A tryptophan sits next to a phenylalanine in a loop of this target, a bacterial DUF1499 domain-containing protein. Together with a second aromatic loop, it formed the site for a helical minibinder. All structures and binding outcomes here came from computational prediction, and none was measured.

Target sequence: MCKQLWAGRLVIVAALALNGCSGGRPPLNLGVTEGRLAPCPDSPNCVSSQAADENQRIEALRYTGDTTQARNRLLAVLNRMERVHLRQADADYLHAEFSSAWFGFIDDVEFQFNPPGVIQARSASRTGYYDFGVNRERVNAIRAQFDAPR

Starting binder: DDYEKFMNIMEEFFILYRNFKPPTNDKEQLKEIKKIKNKFKGIDFKKIEKEFSAEEREDAYEMEQLFEVFDEEDDEEEQLKKLKKLLKKNK

Residues numbered 100 or above belong to the target, and lower numbers belong to the binder unless I say otherwise. Initially, helix 1 lay against W102 and F103, helix 3 met Y130 and F132, and helix 4 spanned both loops. Each variant was built from and compared with the best design so far, the parent sequence.

Introducing E62M into the binder sharply decreased its predicted affinity. In helix 4, E62 had hydrogen-bonded to S100 and the backbone of A101, W102 and F103. The variant had no reliable placement, probably because methionine cannot replace a carboxylate that gathers several loop donors at once.

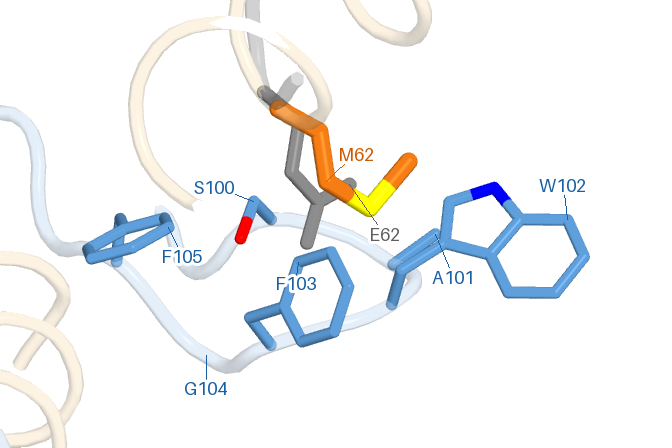
E62M overlaid on the parent's pose near target S100 to F105, with the old side chain gray, the new one orange and the target blue. Dashes in these pictures mark polar contacts in a single prediction; the text counts only contacts that most of the models share.

In models of the complex, the R57A/E62Q variant bound less favorably than the parent. Alanine gave up the hydrogen bond from R57, also in helix 4, to the F132 backbone. Q62 kept most of the glutamate's bonds but lost A101, and the binder shifted. Either substitution could have been responsible.

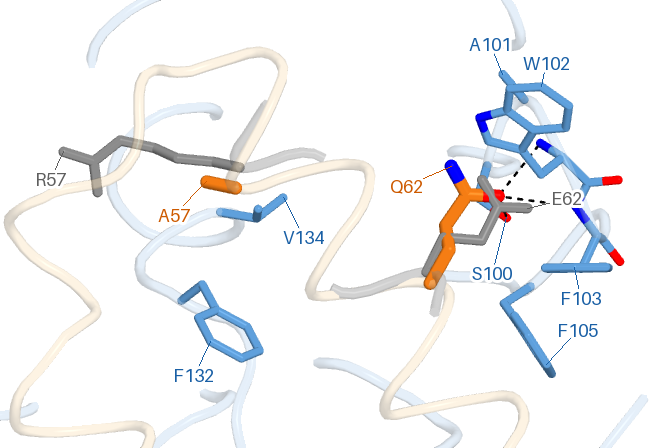
R57A and E62Q with target S100, W102, F103 and F132.

After R18Y and K85R, predicted affinity held roughly steady. Loop residue R18 had only grazed W102, whereas tyrosine packed against target I12. Position 85 made no lasting contact either way. Helix 1 also picked up target K3 and W6, to no evident benefit, and the parent stayed.

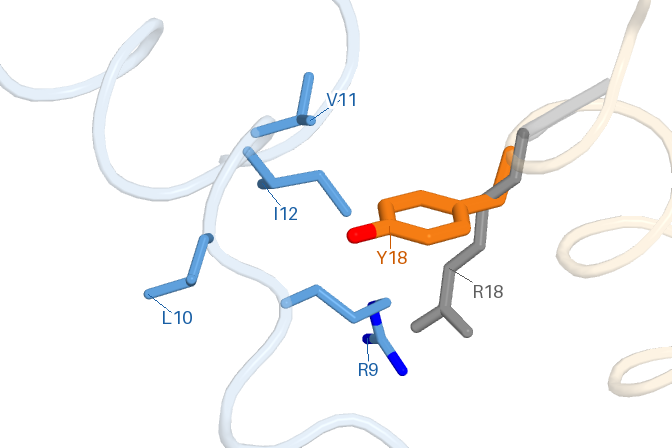
R18Y beside target R9 to I12.

Following E49Q and K89E, the target was predicted to be bound better. In helix 3, Q49 kept the glutamate's hydrogen bond to Y130 and its packing on F132. Position 89 in helix 5, previously unengaged, made a backbone-to-backbone bond with target G24. The binder shifted, bringing R57 against V134 and E137. Their separate effects were unclear, and both substitutions entered the parent sequence.

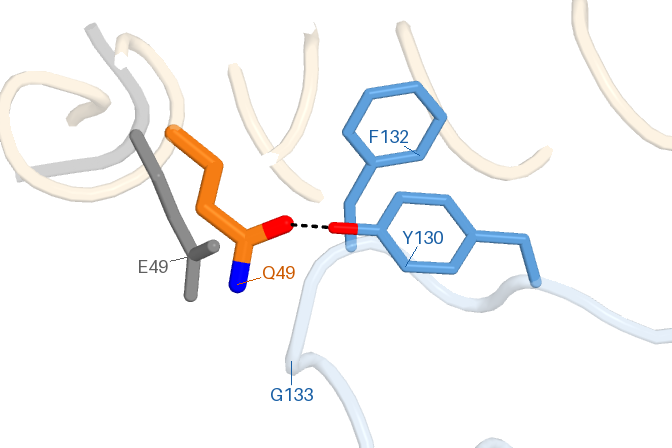
E49Q with target Y130, F132 and G133.

With E55R and R57A in place, modelled binding was much weaker, with no dependable pose. E55 in helix 4 had formed a salt bridge with target R9, which arginine would be expected to repel. Alanine meanwhile removed the long side chain that had bonded to F132 and reached E137.

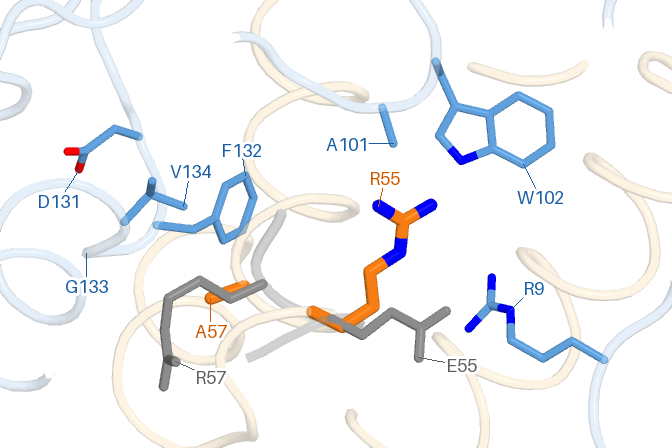
E55R and R57A overlaid on the parent's pose near target R9, F132 and V134.

Introducing R57E and L87I greatly decreased predicted affinity, and the complex could not be placed with confidence. Glutamate cannot donate arginine's bond to the F132 backbone and would bring negative charge toward E137. In helix 5, beta-branched isoleucine may also have disturbed the packing of L87 on F103.

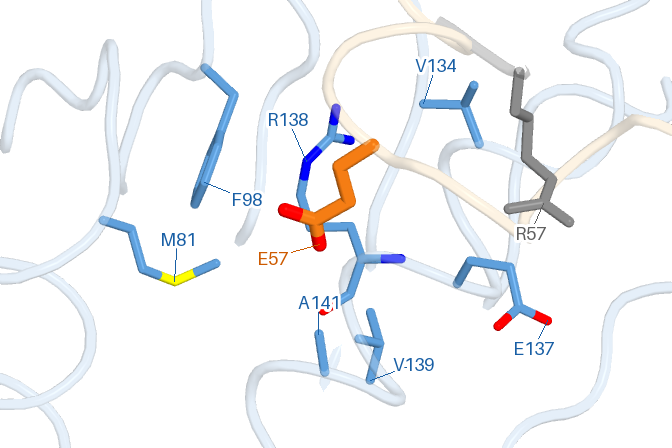
R57E overlaid on the parent's pose near target V134, E137 and R138.

The E64Q variant bound less favorably than the parent in the models. This helix 4 position packed on F132 as either acid or amide, so its own contact did not explain the drop. Elsewhere, F14 left F103, L86 left T127, and the bond to target G24 disappeared.

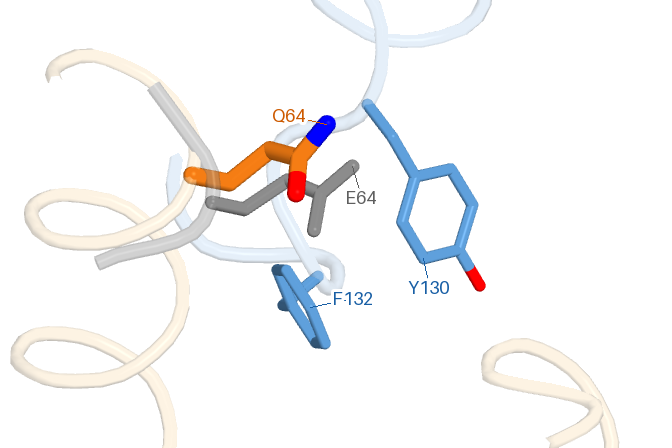
E64Q with target Y130 and F132.

As a result of E68L and E89F, computed affinity fell steeply. E68 in helix 4 had hydrogen-bonded to the backbone of Y129 and Y130, which a leucine side chain cannot do, and L68 touched only G128. F89 lost the bond to target G24 and merely brushed F103 and G104.

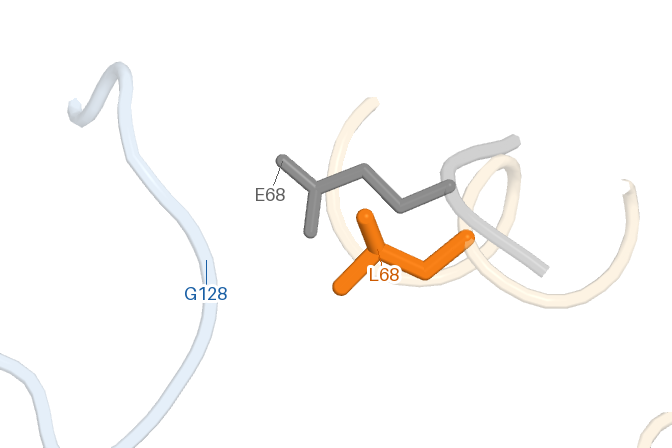
E68L beside target G128.

Following K46R and L66D, the target was predicted to be bound far worse, with no settled pose. K46 in helix 3 had lain against Y130, a role arginine could plausibly fill. I suspect L66D more, since it put a charge where helix 4 had packed on F103, but neither was tested alone.

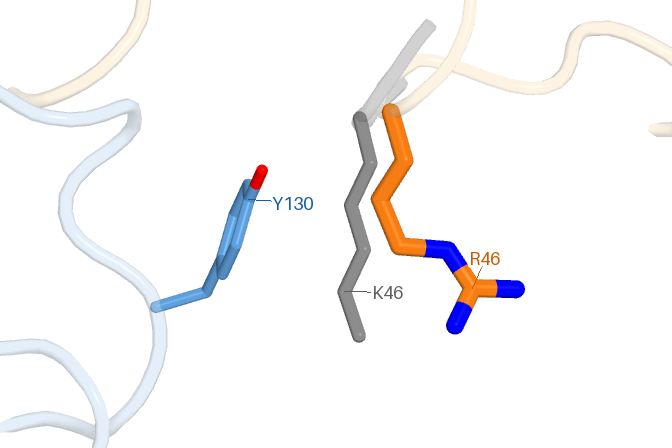
K46R overlaid on the parent's pose near target Y130.

With Y17K and E68G in place, predicted binding was much weaker. In helix 1, the Y17 ring had packed on F103, while lysine lay against W102 instead. Glycine lost all steady contact with the G128 to Y130 stretch and may have loosened helix 4. The binder shifted, and F6 came off F132.

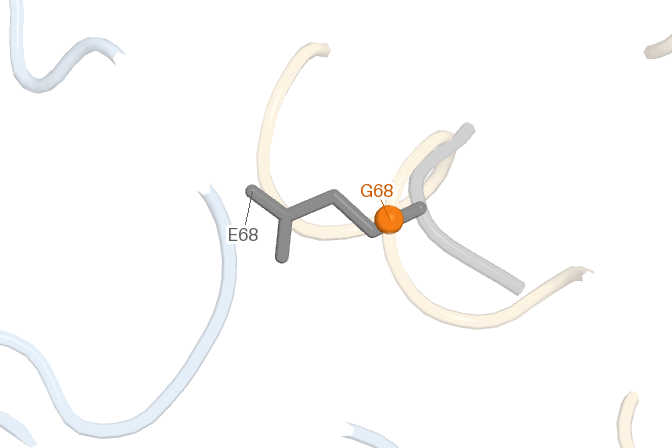
E68G, with no target residue close enough to be drawn.

Introducing Q49N and N90M decreased predicted affinity. The shorter N49 hydrogen-bonded to the F132 backbone instead of Y130, while R57 lost its own bond to that backbone. In helix 5, M90 packed on F103 where asparagine had met G104 and F105. Neither rearrangement could be singled out as the cause.

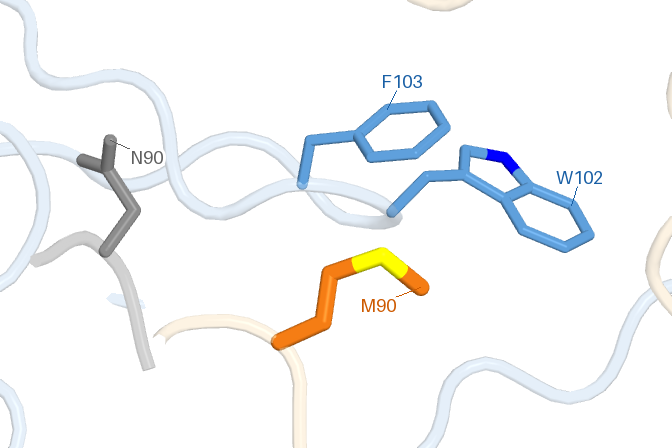
N90M with target W102 and F103.

In the modelled complex, the K46Y/Q65L variant bound less favorably than the parent. Tyrosine still packed on Y130. In helix 4, L65 stayed against F105 and T127 but lacked the glutamine's hydrogen bonds to T127, a plausible cost, although the whole binder also moved.

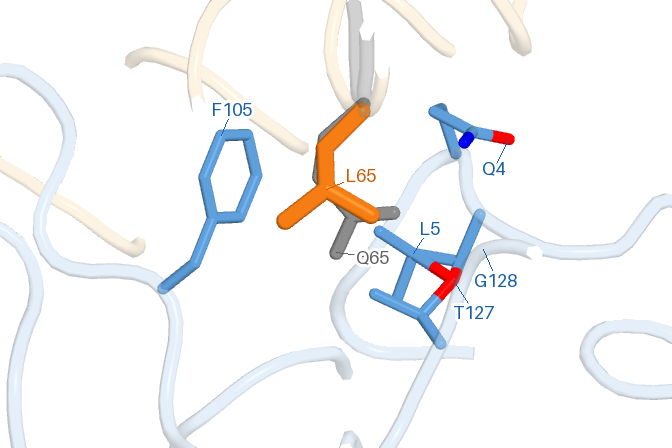
Q65L with target F105, T127 and G128.

After E55M and E68P, predicted affinity dropped sharply and no credible pose emerged. Methionine could not keep the salt bridge to target R9. Proline removed the carboxylate that had held the Y129 and Y130 backbone, and probably distorted helix 4 as well.

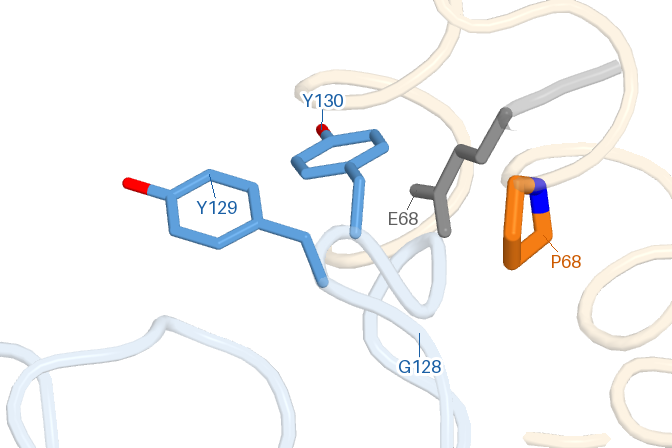
E68P overlaid on the parent's pose near target G128, Y129 and Y130.

Following F45L, the target was predicted to be bound far worse. The F45 ring in helix 3 had packed on F132, which leucine scarcely reached, and neighboring K46 lost Y130. Hydrophobicity alone was apparently insufficient here without the ring's size or shape.

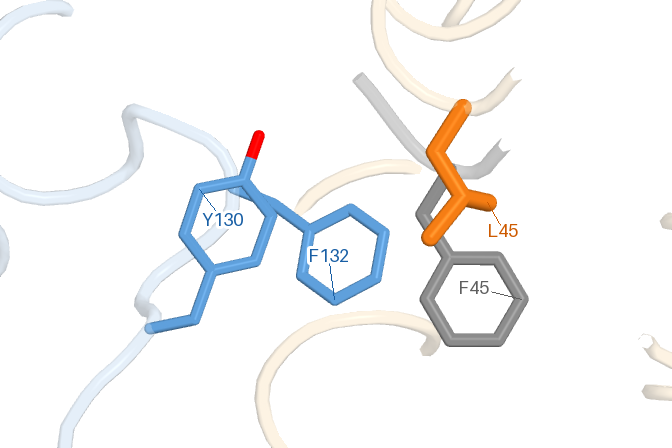
F45L with target Y130 and F132.

With I15S and Y61H in place, modelled binding was stronger. Position 15 in helix 1 had no steady target contact before or after. In helix 4, histidine kept the tyrosine's hydrogen bonds to D107 and S125 and its packing on D131 and V134. The binder shifted, and E64 gained a bond to the Y129 backbone. The smaller ring may have allowed that, though I15S could have contributed. Both joined the parent sequence.

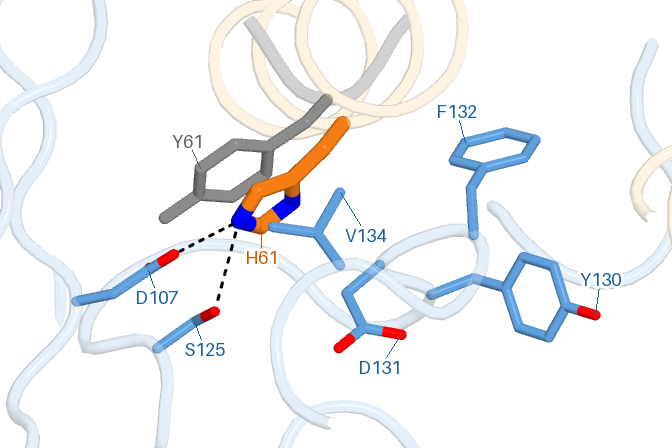
Y61H with target D107, S125, D131 and V134.

Introducing I48V and E62M greatly decreased predicted affinity and left the binder's position uncertain. I48 in helix 3 had made no lasting target contact. Methionine again removed the hydrogen-bond network at S100 to F103, and its earlier result alone suggested this was explanation enough.

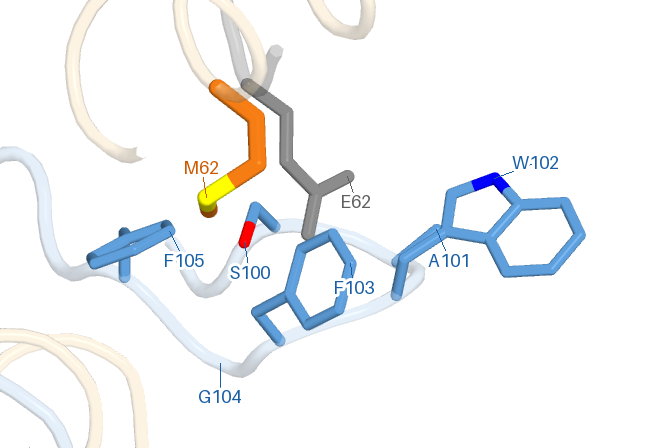
E62M overlaid on the parent's pose near target S100, W102 and F103.

The A54K variant bound about as favorably as the parent in the models. Neither side chain at this helix 4 position engaged the target steadily, which probably explained the tolerance despite a shift in pose. It was not carried forward.

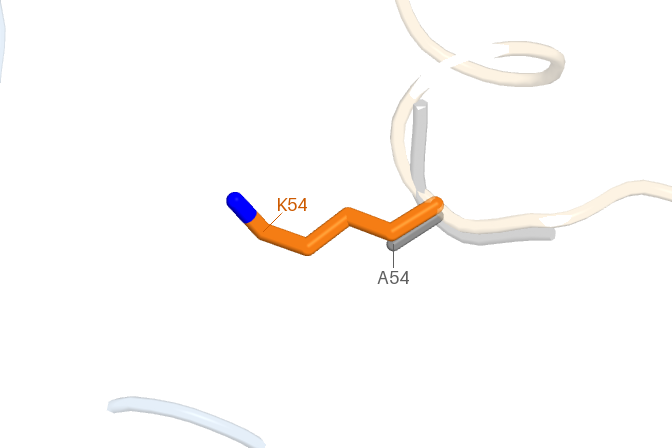
A54K, with no target residue close enough to be drawn.

As a result of L86K, predicted affinity increased. Leucine in helix 5 had packed on F105. Lysine kept that contact, added F103, and hydrogen-bonded to the backbone of F103 and G104. Its methylene chain likely stood in for leucine while its amino group reached the loop's carbonyls. The substitution was kept.

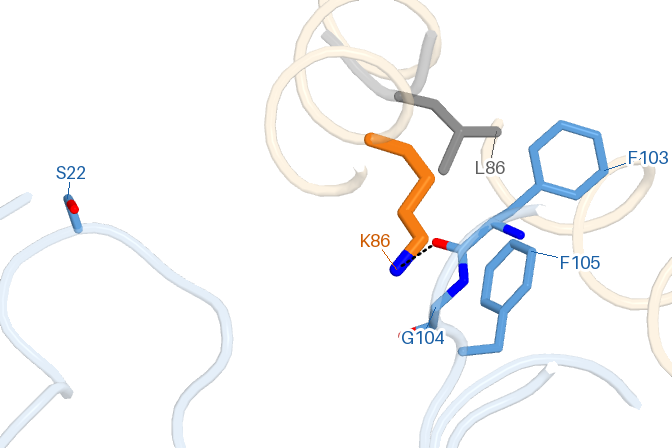
L86K with target S22, F103, G104 and F105.

That variant was the best overall, carrying I15S, E49Q, Y61H, L86K and K89E. It had a confidently modelled interface and was predicted to bind far better than the starting design.

Final binder: DDYEKFMNIMEEFFSLYRNFKPPTNDKEQLKEIKKIKNKFKGIDFKKIQKEFSAEEREDAHEMEQLFEVFDEEDDEEEQLKKLKKKLKENK

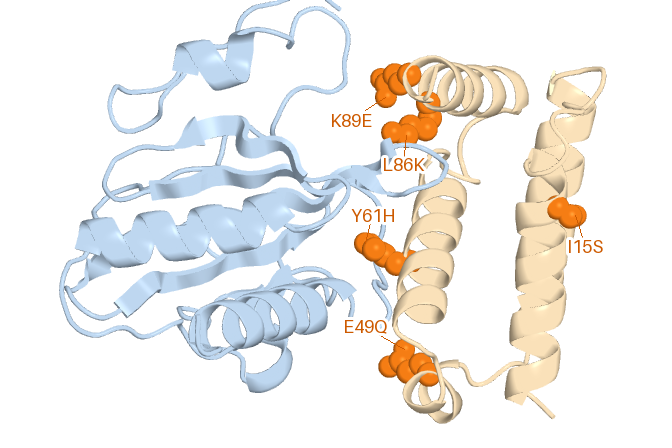
The whole final complex, with the target pale blue, the binder pale orange and the substituted side chains as orange spheres.

For this target, the predictions favored covering the aromatic side chains of both loops while hydrogen-bonding to their backbones. F13, F14, Y17, L66 and L87 covered W102 and F103, while F6, F45 and F52 surrounded F132. The clearest preferences, each isolated by a single substitution, were glutamate at 62 and 64, phenylalanine at 45 and lysine at 86.

With less certainty, because the substitutions came in pairs, the predictions also favored arginine at 57 near F132 and E137, histidine at 61 facing D107 and S125, glutamine at 65 against T127, and glutamate at 68 beside G128. They argued against replacing these polar contacts with hydrophobic side chains, shrinking the ring at 45, placing an acid against F103, or putting glycine or proline at 68.